The starting design is a nanobody that sits across the strands and neighboring loops of a YmaF family protein from Caloranaerobacter. Every structure and binding effect described here is computed, not measured.

Target sequence: MYPFIRTHIHRYKGKTSYNKGHLHEFRGITSEPIPLWRGHVHFYKGYTTINKKHNHYYMGFTSGPVKVPGGHVHYINGRTSYNKGHSHKYVDKTSKQKYRY

Starting nanobody: QVQLQESGGGLVQAGGSLRLSCAASGTTLRIILAGWYRQAPGKEREFVAAITLTGQTVYADSVKGRFTISRDNAKNTVYLQMNSLKPEDTAVYYCAVDPDDRGDPEFKLYWGQGTQVTVSS

Modelled complex:
């Protein structure tokens, strides 16, 4: 039996790496939890802001939960889609959990 | 409406293999996330595996090394190759998908009706 996990989401916002002389910003919320035997992960997806007349798509799974005072956070880490001949890296720490209530 | 058609379930001896398929239709949207869940009698539905459009995967610990999720984006179809099956893998297996982003901050999973997998000893 998997442990019960109260449904929740996390918010995130950040900046991509520089590449081709610019960066983009990104923000969003995660999916609800995907429970695993030893914690959970979240799926995330979105689009970056437009800069230099283009944007990028991104998606992935978070890290497992990282305990902090008052709850837990996750890390997102990945690379955006290619567009205009390049992509960007990103890494960010989410907010603490926001319960769906 | 996204429609999901699961296939490939059945009865198999322990140690055997099955390949489940889940074909998505009724949409032109890309499937951004697809996965498999399972539910054994008297138990809650549990996560098995998921794959993103870009090929990232996650597996439940109980199936790592034995199950492989894959996808064919041209056919909007997701597969679960199940090897070294055990009696505890007996369950109804459900496909679930999240289609292309519509700017909605909430994820919405569409679910199939399930396909029975029975592993005899």
């Amino acid at each position: 039996m998997y442990p019960f996990i109260r449904t929740h989401i996390h918010r995130y916002k950040g900046k991509t790496s520089y590449n081709k002389g610019h960066l983009h910003e990104f923000r969003g919320i995660t999916s609800e939890p995907i429970p695993l035997w030893r914690g959970h992960v979240h799926f995330y997806k979105g689009y970056t802001t437009i800069n230099k007349k283009h944007n990028h798509y991104y998606m992935g799974f978070t890290s497992g939960p990282v305990k902090v005072p008052g709850g837990h956070v996750h890390y997102i880490n990945g690379r955006t889609s290619y567009n205009k001949g390049h992509s960007h890296k990103y890494v960010d720490k989410t907010s603490k959990q926001k319960y769906r209530y | 409406q996204v429609q999901l058609q699961e296939s490939g379930g059945g009865l198999v001896q322990a140690g055997g293999s099955l390949r489940l398929s889940c074909a998505a239709s009724g949409t032109t949207l890309r499937i951004i996330l697809a996965g498999w869940y399972r539910q054994a009698p008297g138990k809650e539905r549990e996560f098995v595996a998921a794959i993103t459009l870009t090929g990232q995967t996650v597996y439940a610990d109980s199936v790592k090394g034995r199950f492989t999720i894959s996808r064919d984006n041209a056919k909007n179809t997701v597969y679960l190759q199940m090897n070294s099956l055990k009696p505890e893998d007996t369950a109804v297996y459900y496909c679930a998908v999240d289609p292309d982003d519509r700017g909605d901050p909430e994820f919405k999973l569409y679910w199939g009706q399930g396909t029975q997998v029975t592993v005899s000893s």

Numbering is sequential along each chain, with no antibody scheme applied. The binder's CDR1 and CDR2 cover a hydrophobic patch formed by target Phe43, Met59 and Phe61. Framework Phe47 and Asp61 reach a target loop carrying Ile34, Leu36 and Trp37. In CDR3, Phe107 lies against target Phe43 and its neighbors, while Asp98 and Glu106 form salt bridges with target Lys45 and Arg100, respectively. This design is our initial lead.

Next to the current lead, the T52Q variant is predicted to bind the target far worse. In CDR2, Thr52 nestles against target Phe43, Met59 and Phe61. With glutamine there, no reliable binding arrangement emerges, so we have no new contacts to inspect. A longer polar side chain may simply not fit this hydrophobic spot.

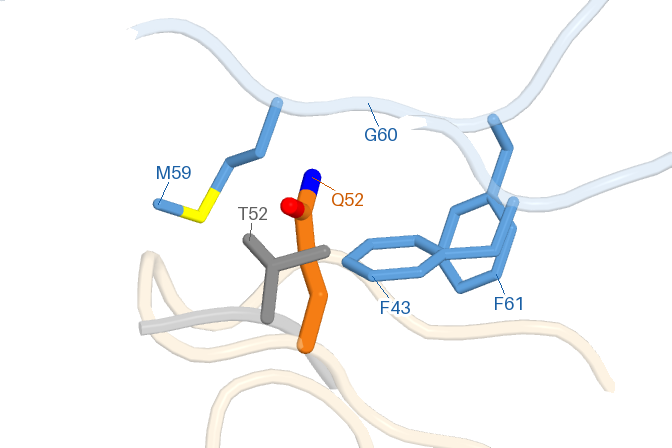
T52Q beside target Phe43, Met59 and Phe61, with the old side chain gray, the new one orange and target residues blue. Only one of the repeated predictions is pictured each time, with dashes for its possible hydrogen bonds; the discussion ignores those that don't recur across predictions.

E106D in CDR3 produces about the same predicted binding as the current lead. The shorter aspartate gives up the salt bridge to target Arg100 and only grazes target Ile29, which suggests that this ion pair contributes little. We keep Glu106.

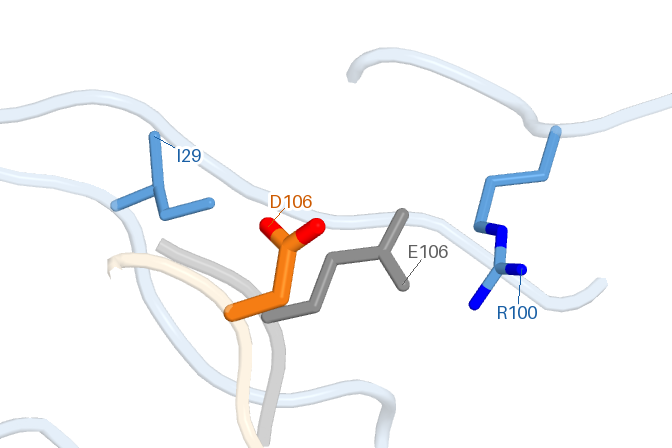
E106D with target Ile29 and Arg100.

After I32D, the binder is expected to show a large gain in affinity. Ile32, in CDR1, rests on target Phe43, Lys45 and Met59. Aspartate lets go of Phe43, stays against the other two and adds a salt bridge to Lys45. A short acid plausibly suits this boundary between hydrophobic surface and positive charge. This variant becomes the current lead.

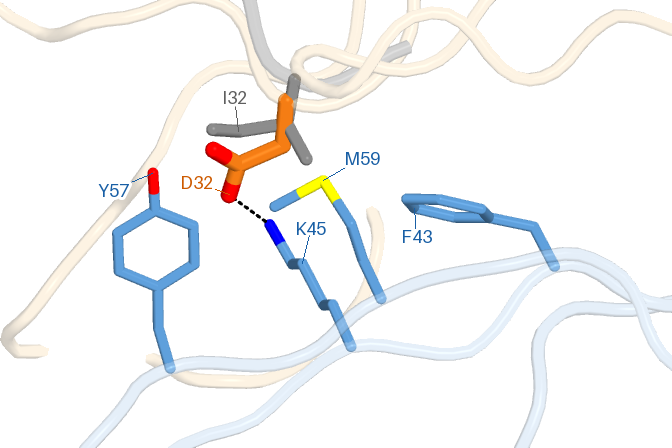
I32D with target Phe43, Lys45, Tyr57 and Met59.

L53P is likely to be highly detrimental to binding. Leu53 in CDR2 spans target Tyr57 and Met59, whereas proline reaches only Met59, and the neighboring binder Thr52 loses its own contact with that methionine. Proline restricts the backbone, so it may distort the loop as well as cover less surface.

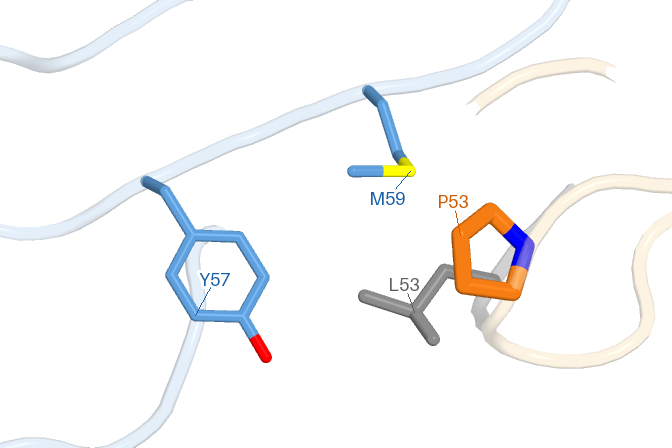
L53P with target Tyr57 and Met59.

Next we model V58G, and it appears to impair binding severely. Val58 in CDR2 meets target Leu36, Val41 and Phe61; glycine scarcely brushes Leu36 and Phe61. Binder Asp61 also loses its packing and hydrogen bond with target Trp37. Removing the side chain probably leaves a hydrophobic gap and loosens the adjoining contacts.

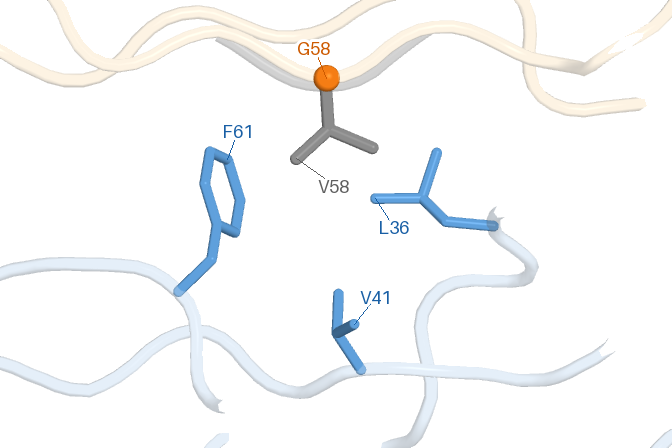
V58G with target Leu36, Val41 and Phe61.

The pair T57S and P105I roughly matches the current lead in predicted binding. At CDR2 position 57, either residue only skims target Phe61. In CDR3, Ile105 finds target Ile29 where proline had no lasting contact, but binder Val58 slips off target Leu36. An added contact need not bring a net gain, and neither mutation is kept.

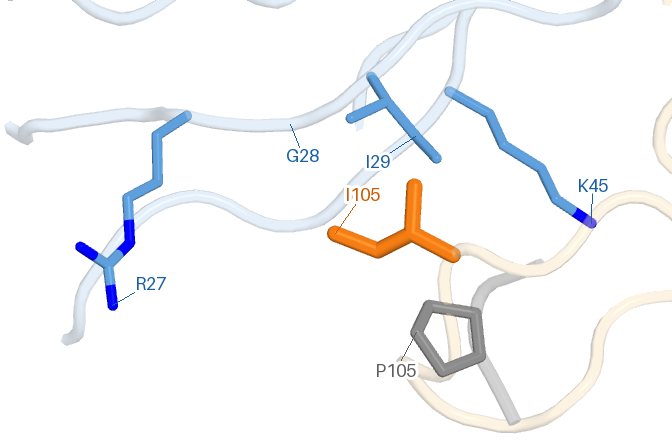
P105I with target Arg27, Ile29 and Lys45.

Compared with the current lead, the variant carrying D32Y and L33Y is predicted to bind about equally well. Tyr32 gives up the salt bridge but still lies on target Lys45 and Met59, adding contact with target Tyr57 and a hydrogen bond to target Tyr47. Tyr33, like leucine, covers target Phe43 and Phe61. CDR3 gains contacts with target Lys45 and Tyr47, while binder Gln56 loses its hydrogen bond to the target Met59 backbone. These gains and losses may cancel, and the lead is unchanged.

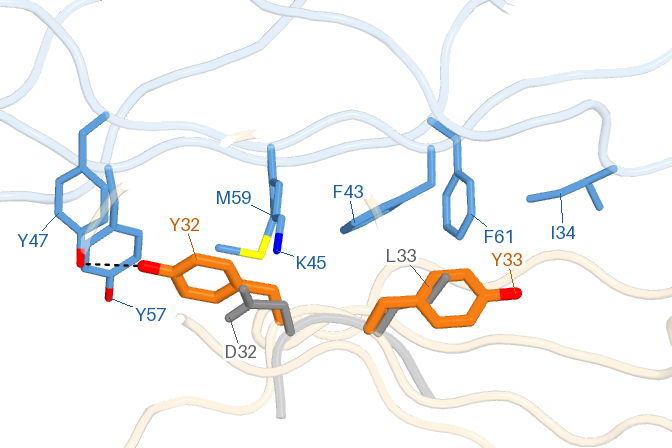
D32Y and L33Y with target Phe43, Lys45, Tyr47, Tyr57, Met59 and Phe61.

P99R with F107I, both in CDR3, produces tighter predicted binding. Arg99 makes the same backbone hydrogen bond to target Lys45 as proline did. In the current lead, Phe107 touches target Ser31 and Phe43; isoleucine reaches target Thr30 and Lys45 as well, although binder Val58 loses target Leu36. The compact branched side chain may seat better, but we cannot divide the credit between the mutations. Both pass into the new lead.

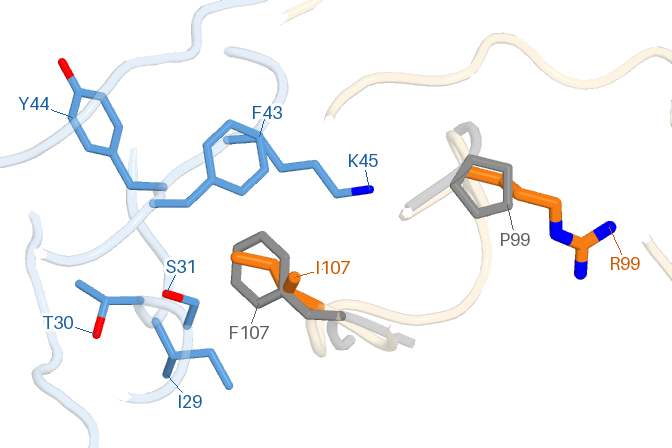
P99R and F107I with target Thr30, Ser31, Phe43 and Lys45.

After I107L, the model indicates a loss in affinity. Leucine retains target Ser31 and Phe43 but not Thr30 or Lys45, and binder Asp100 loses its hydrogen bond to target Tyr47. Contacts gained elsewhere, with target Tyr2, Leu36 and Arg38, evidently do not compensate. Since the two side chains are isomers, the position of the branch seems to matter.

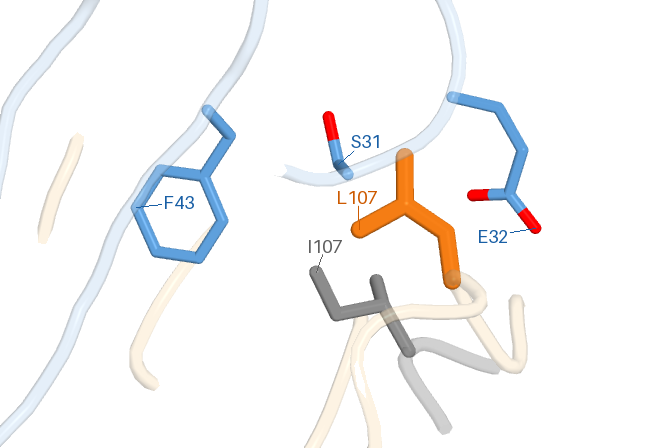
I107L with target Ser31, Glu32 and Phe43, the old binder overlaid on the new pose.

D98Y with R102E is likely to be very damaging to binding. Tyr98 cannot form the salt bridge to target Lys45 and makes only glancing contact with target Pro33 and Ile34. Glu102 loses arginine's faint touch on target Tyr47. Binder Asp100 now pairs with Lys45, but its hydrogen bond to Tyr47 disappears, as does that from the binder Arg99 backbone to Lys45. The polar network of CDR3 seems disrupted, though neither mutation can be blamed alone.

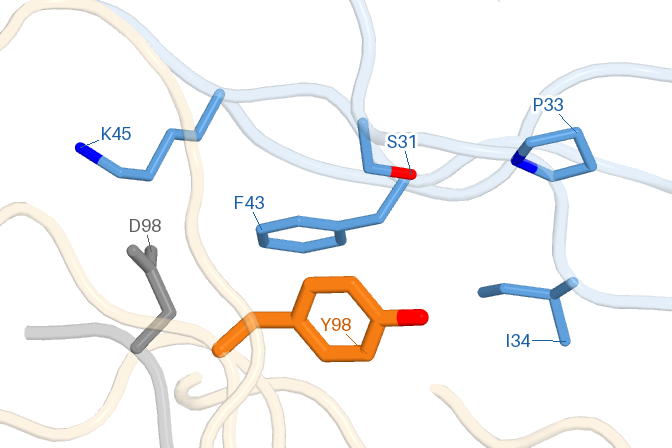
D98Y with target Pro33, Ile34, Phe43 and Lys45.

Here we model R30S, in CDR1, and it appears to weaken binding. Arg30 hydrogen bonds to target Tyr47 and lies against target Tyr57, while serine makes no sustained contact. Binder Leu53 and Asp100 also lose interactions with these tyrosines. Arginine's long reach and polar tip may help organize this edge of the interface.

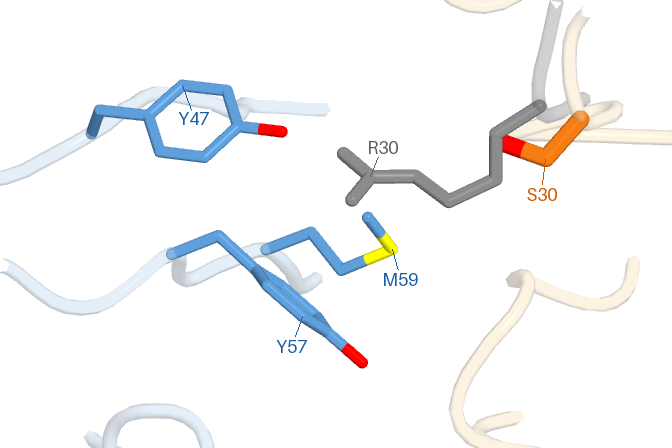
R30S with target Tyr47, Tyr57 and Met59.

D32E falls far behind the current lead in predicted binding. Yet glutamate keeps the salt bridge to target Lys45 and the packing on Lys45 and Met59; the only contact lost is between binder Leu53 and target Tyr57. The contacts do not explain so large a drop. The extra methylene may strain the fit, and charge alone is evidently not enough.

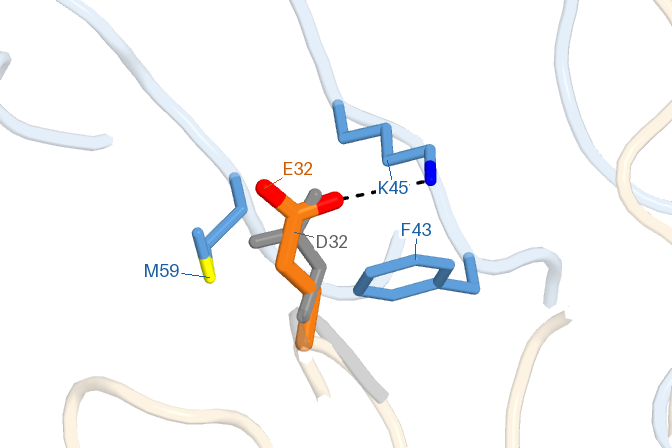
D32E with target Phe43, Lys45 and Met59.

Next to the current lead, the V58L variant is predicted to bind better. In this background Val58 reaches only target Phe61, whereas leucine also engages target Ile34, Leu36 and Val41. Together with the glycine result, this suggests a hydrophobic hollow that leucine fills more completely. Leu58 joins the lead.

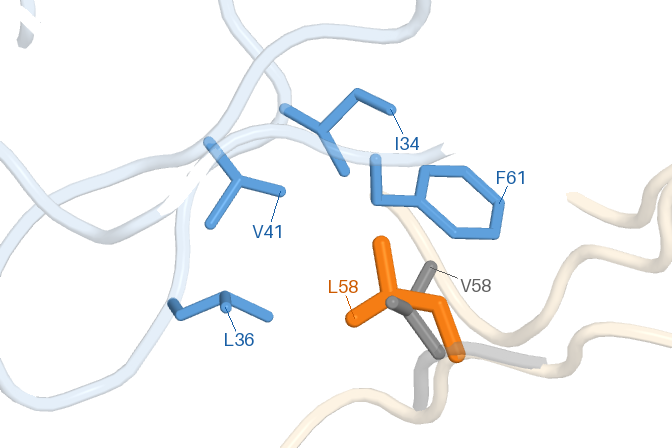
V58L with target Ile34, Leu36, Val41 and Phe61.

R30Y with L58V produces much looser predicted binding. Tyr30 fails to hold either target Tyr47 or Tyr57, and Val58 retreats to target Phe61 alone. Binder Leu53 and Asp100 again lose contacts with the tyrosines. Both positions mattered when changed singly, so both mutations probably contribute.

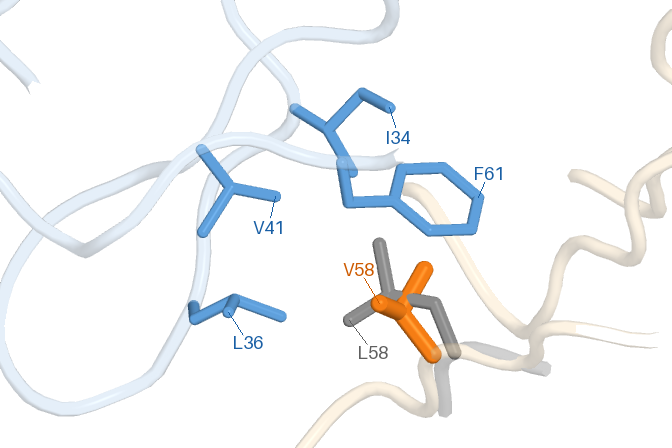
L58V with target Ile34, Leu36, Val41 and Phe61.

After T54F, the expected affinity is about level with the current lead. Thr54 in CDR2 touches only target Met59, and phenylalanine extends to target Tyr57, Tyr58 and Ser81 too. There is room for a ring, but the contacts do not explain why it brings no benefit. Thr54 stays.

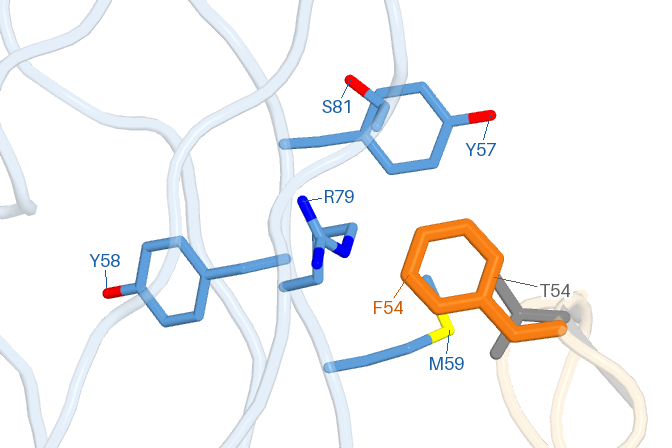
T54F with target Tyr57, Tyr58, Met59 and Ser81.

D32N with L53Y is likely to be detrimental to binding. Asparagine preserves the packing on target Lys45 and Met59 but has no charge for a salt bridge. Tyr53 keeps target Met59 and loses target Tyr57, and framework contacts with target Leu36 and Tyr2 also go. Either mutation could account for the decline.

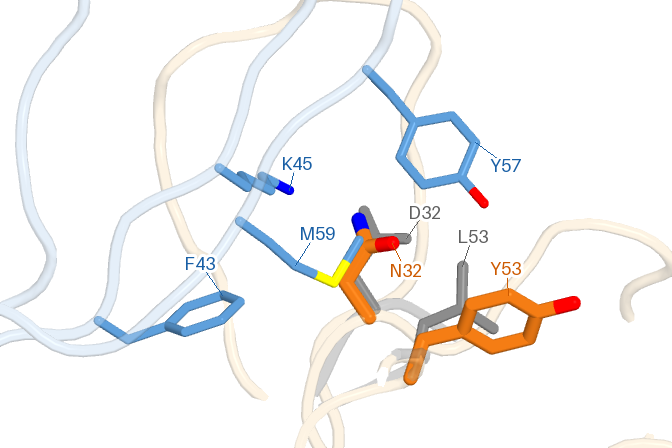
D32N and L53Y with target Phe43, Lys45, Tyr57 and Met59.

Modeled on its own, T57S appears to leave binding essentially unaffected. Threonine and serine both lie at the very limit of contact with target Phe61, so the missing methyl group presumably does little at the interface. The lead keeps Thr57.

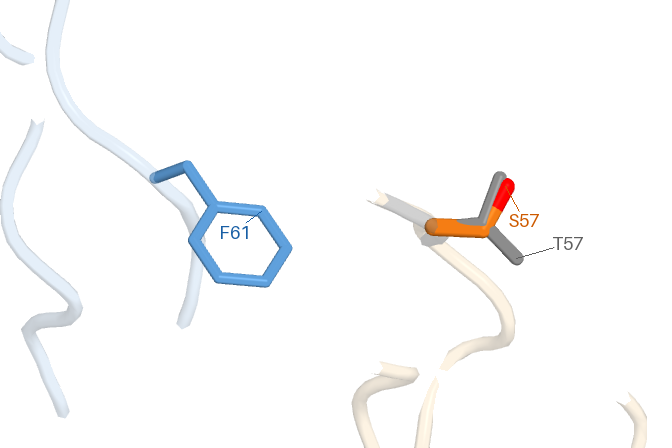
T57S with target Phe61.

I107L, now in the Leu58 background, greatly underperforms the current lead in predicted binding. Leucine keeps target Phe43 and picks up target Ile34, but abandons target Thr30, Ser31, Tyr44 and Lys45. Although binder Asp101 gains a salt bridge to Lys45, binder Leu58 loses target Leu36 and the framework releases target Tyr2. The preference for isoleucine over leucine thus holds in both backgrounds.

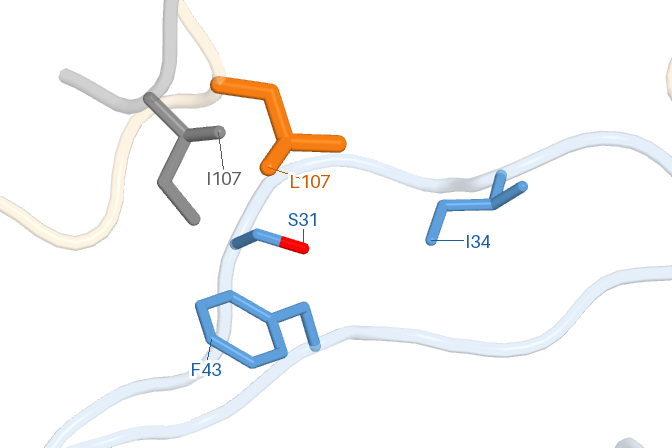
I107L with target Ser31, Ile34 and Phe43, the old binder overlaid on the new pose.

Relative to the current lead, the L33T variant is predicted to bind far worse. Leu33 in CDR1 bridges target Phe43 and Phe61, while the smaller, more polar threonine reaches only Phe43. Binder Gln56 also loses Phe61, and binder Leu58 loses target Leu36. Tyrosine spanned both rings in an earlier variant without a net penalty, so sufficient hydrophobic bulk seems to be the requirement.

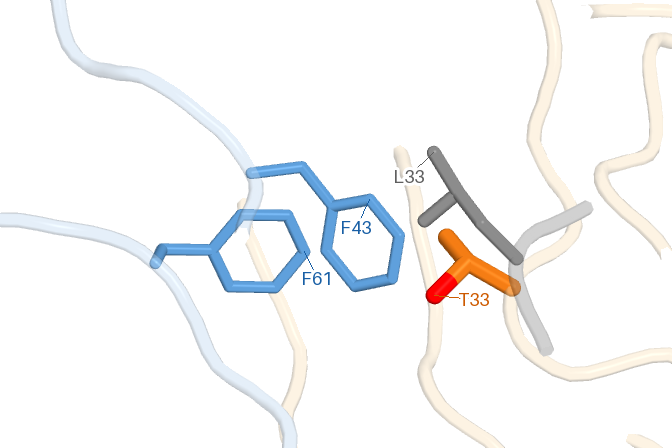
L33T with target Phe43 and Phe61.

The best design overall carries I32D, V58L, P99R and F107I. Its interface is modeled with confidence, and it is predicted to bind far better than the starting nanobody.

Final sequence: QVQLQESGGGLVQAGGSLRLSCAASGTTLRIDLAGWYRQAPGKEREFVAAITLTGQTLYADSVKGRFTISRDNAKNTVYLQMNSLKPEDTAVYYCAVDRDDRGDPEIKLYWGQGTQVTVSS

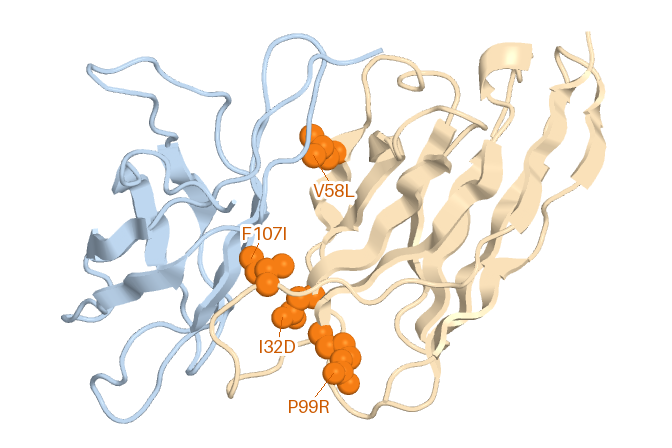
The whole final complex, with the target pale blue, the binder pale orange and side chains that differ from the start as orange spheres.

What does this target want from a binder? The predictions favor close-fitting cover for its Phe43, Met59 and Phe61: a sizeable hydrophobic residue at binder position 33, a compact threonine at 52 and leucine at 53. They favor leucine at binder position 58, reaching target Ile34, Leu36 and Val41, and isoleucine at 107, which arrived together with Arg99.

Along the polar edge, they favor the short acid Asp32 beside target Lys45, although tyrosine is tolerated there when paired with Tyr33. They also favor keeping the CDR3 network around binder Asp98, and a long hydrogen bond donor, Arg30, for target Tyr47 and Tyr57. The changes tried at binder positions 54, 57, 105 and 106 make little predicted difference.

The predictions argue against shrinking binder residues 30, 33 or 58, and against glutamine at 52 or proline at 53. They also warn against assuming that similar residues are interchangeable: glutamate for Asp32 and leucine for Ile107 both preserve the chemistry, yet both weaken modeled binding.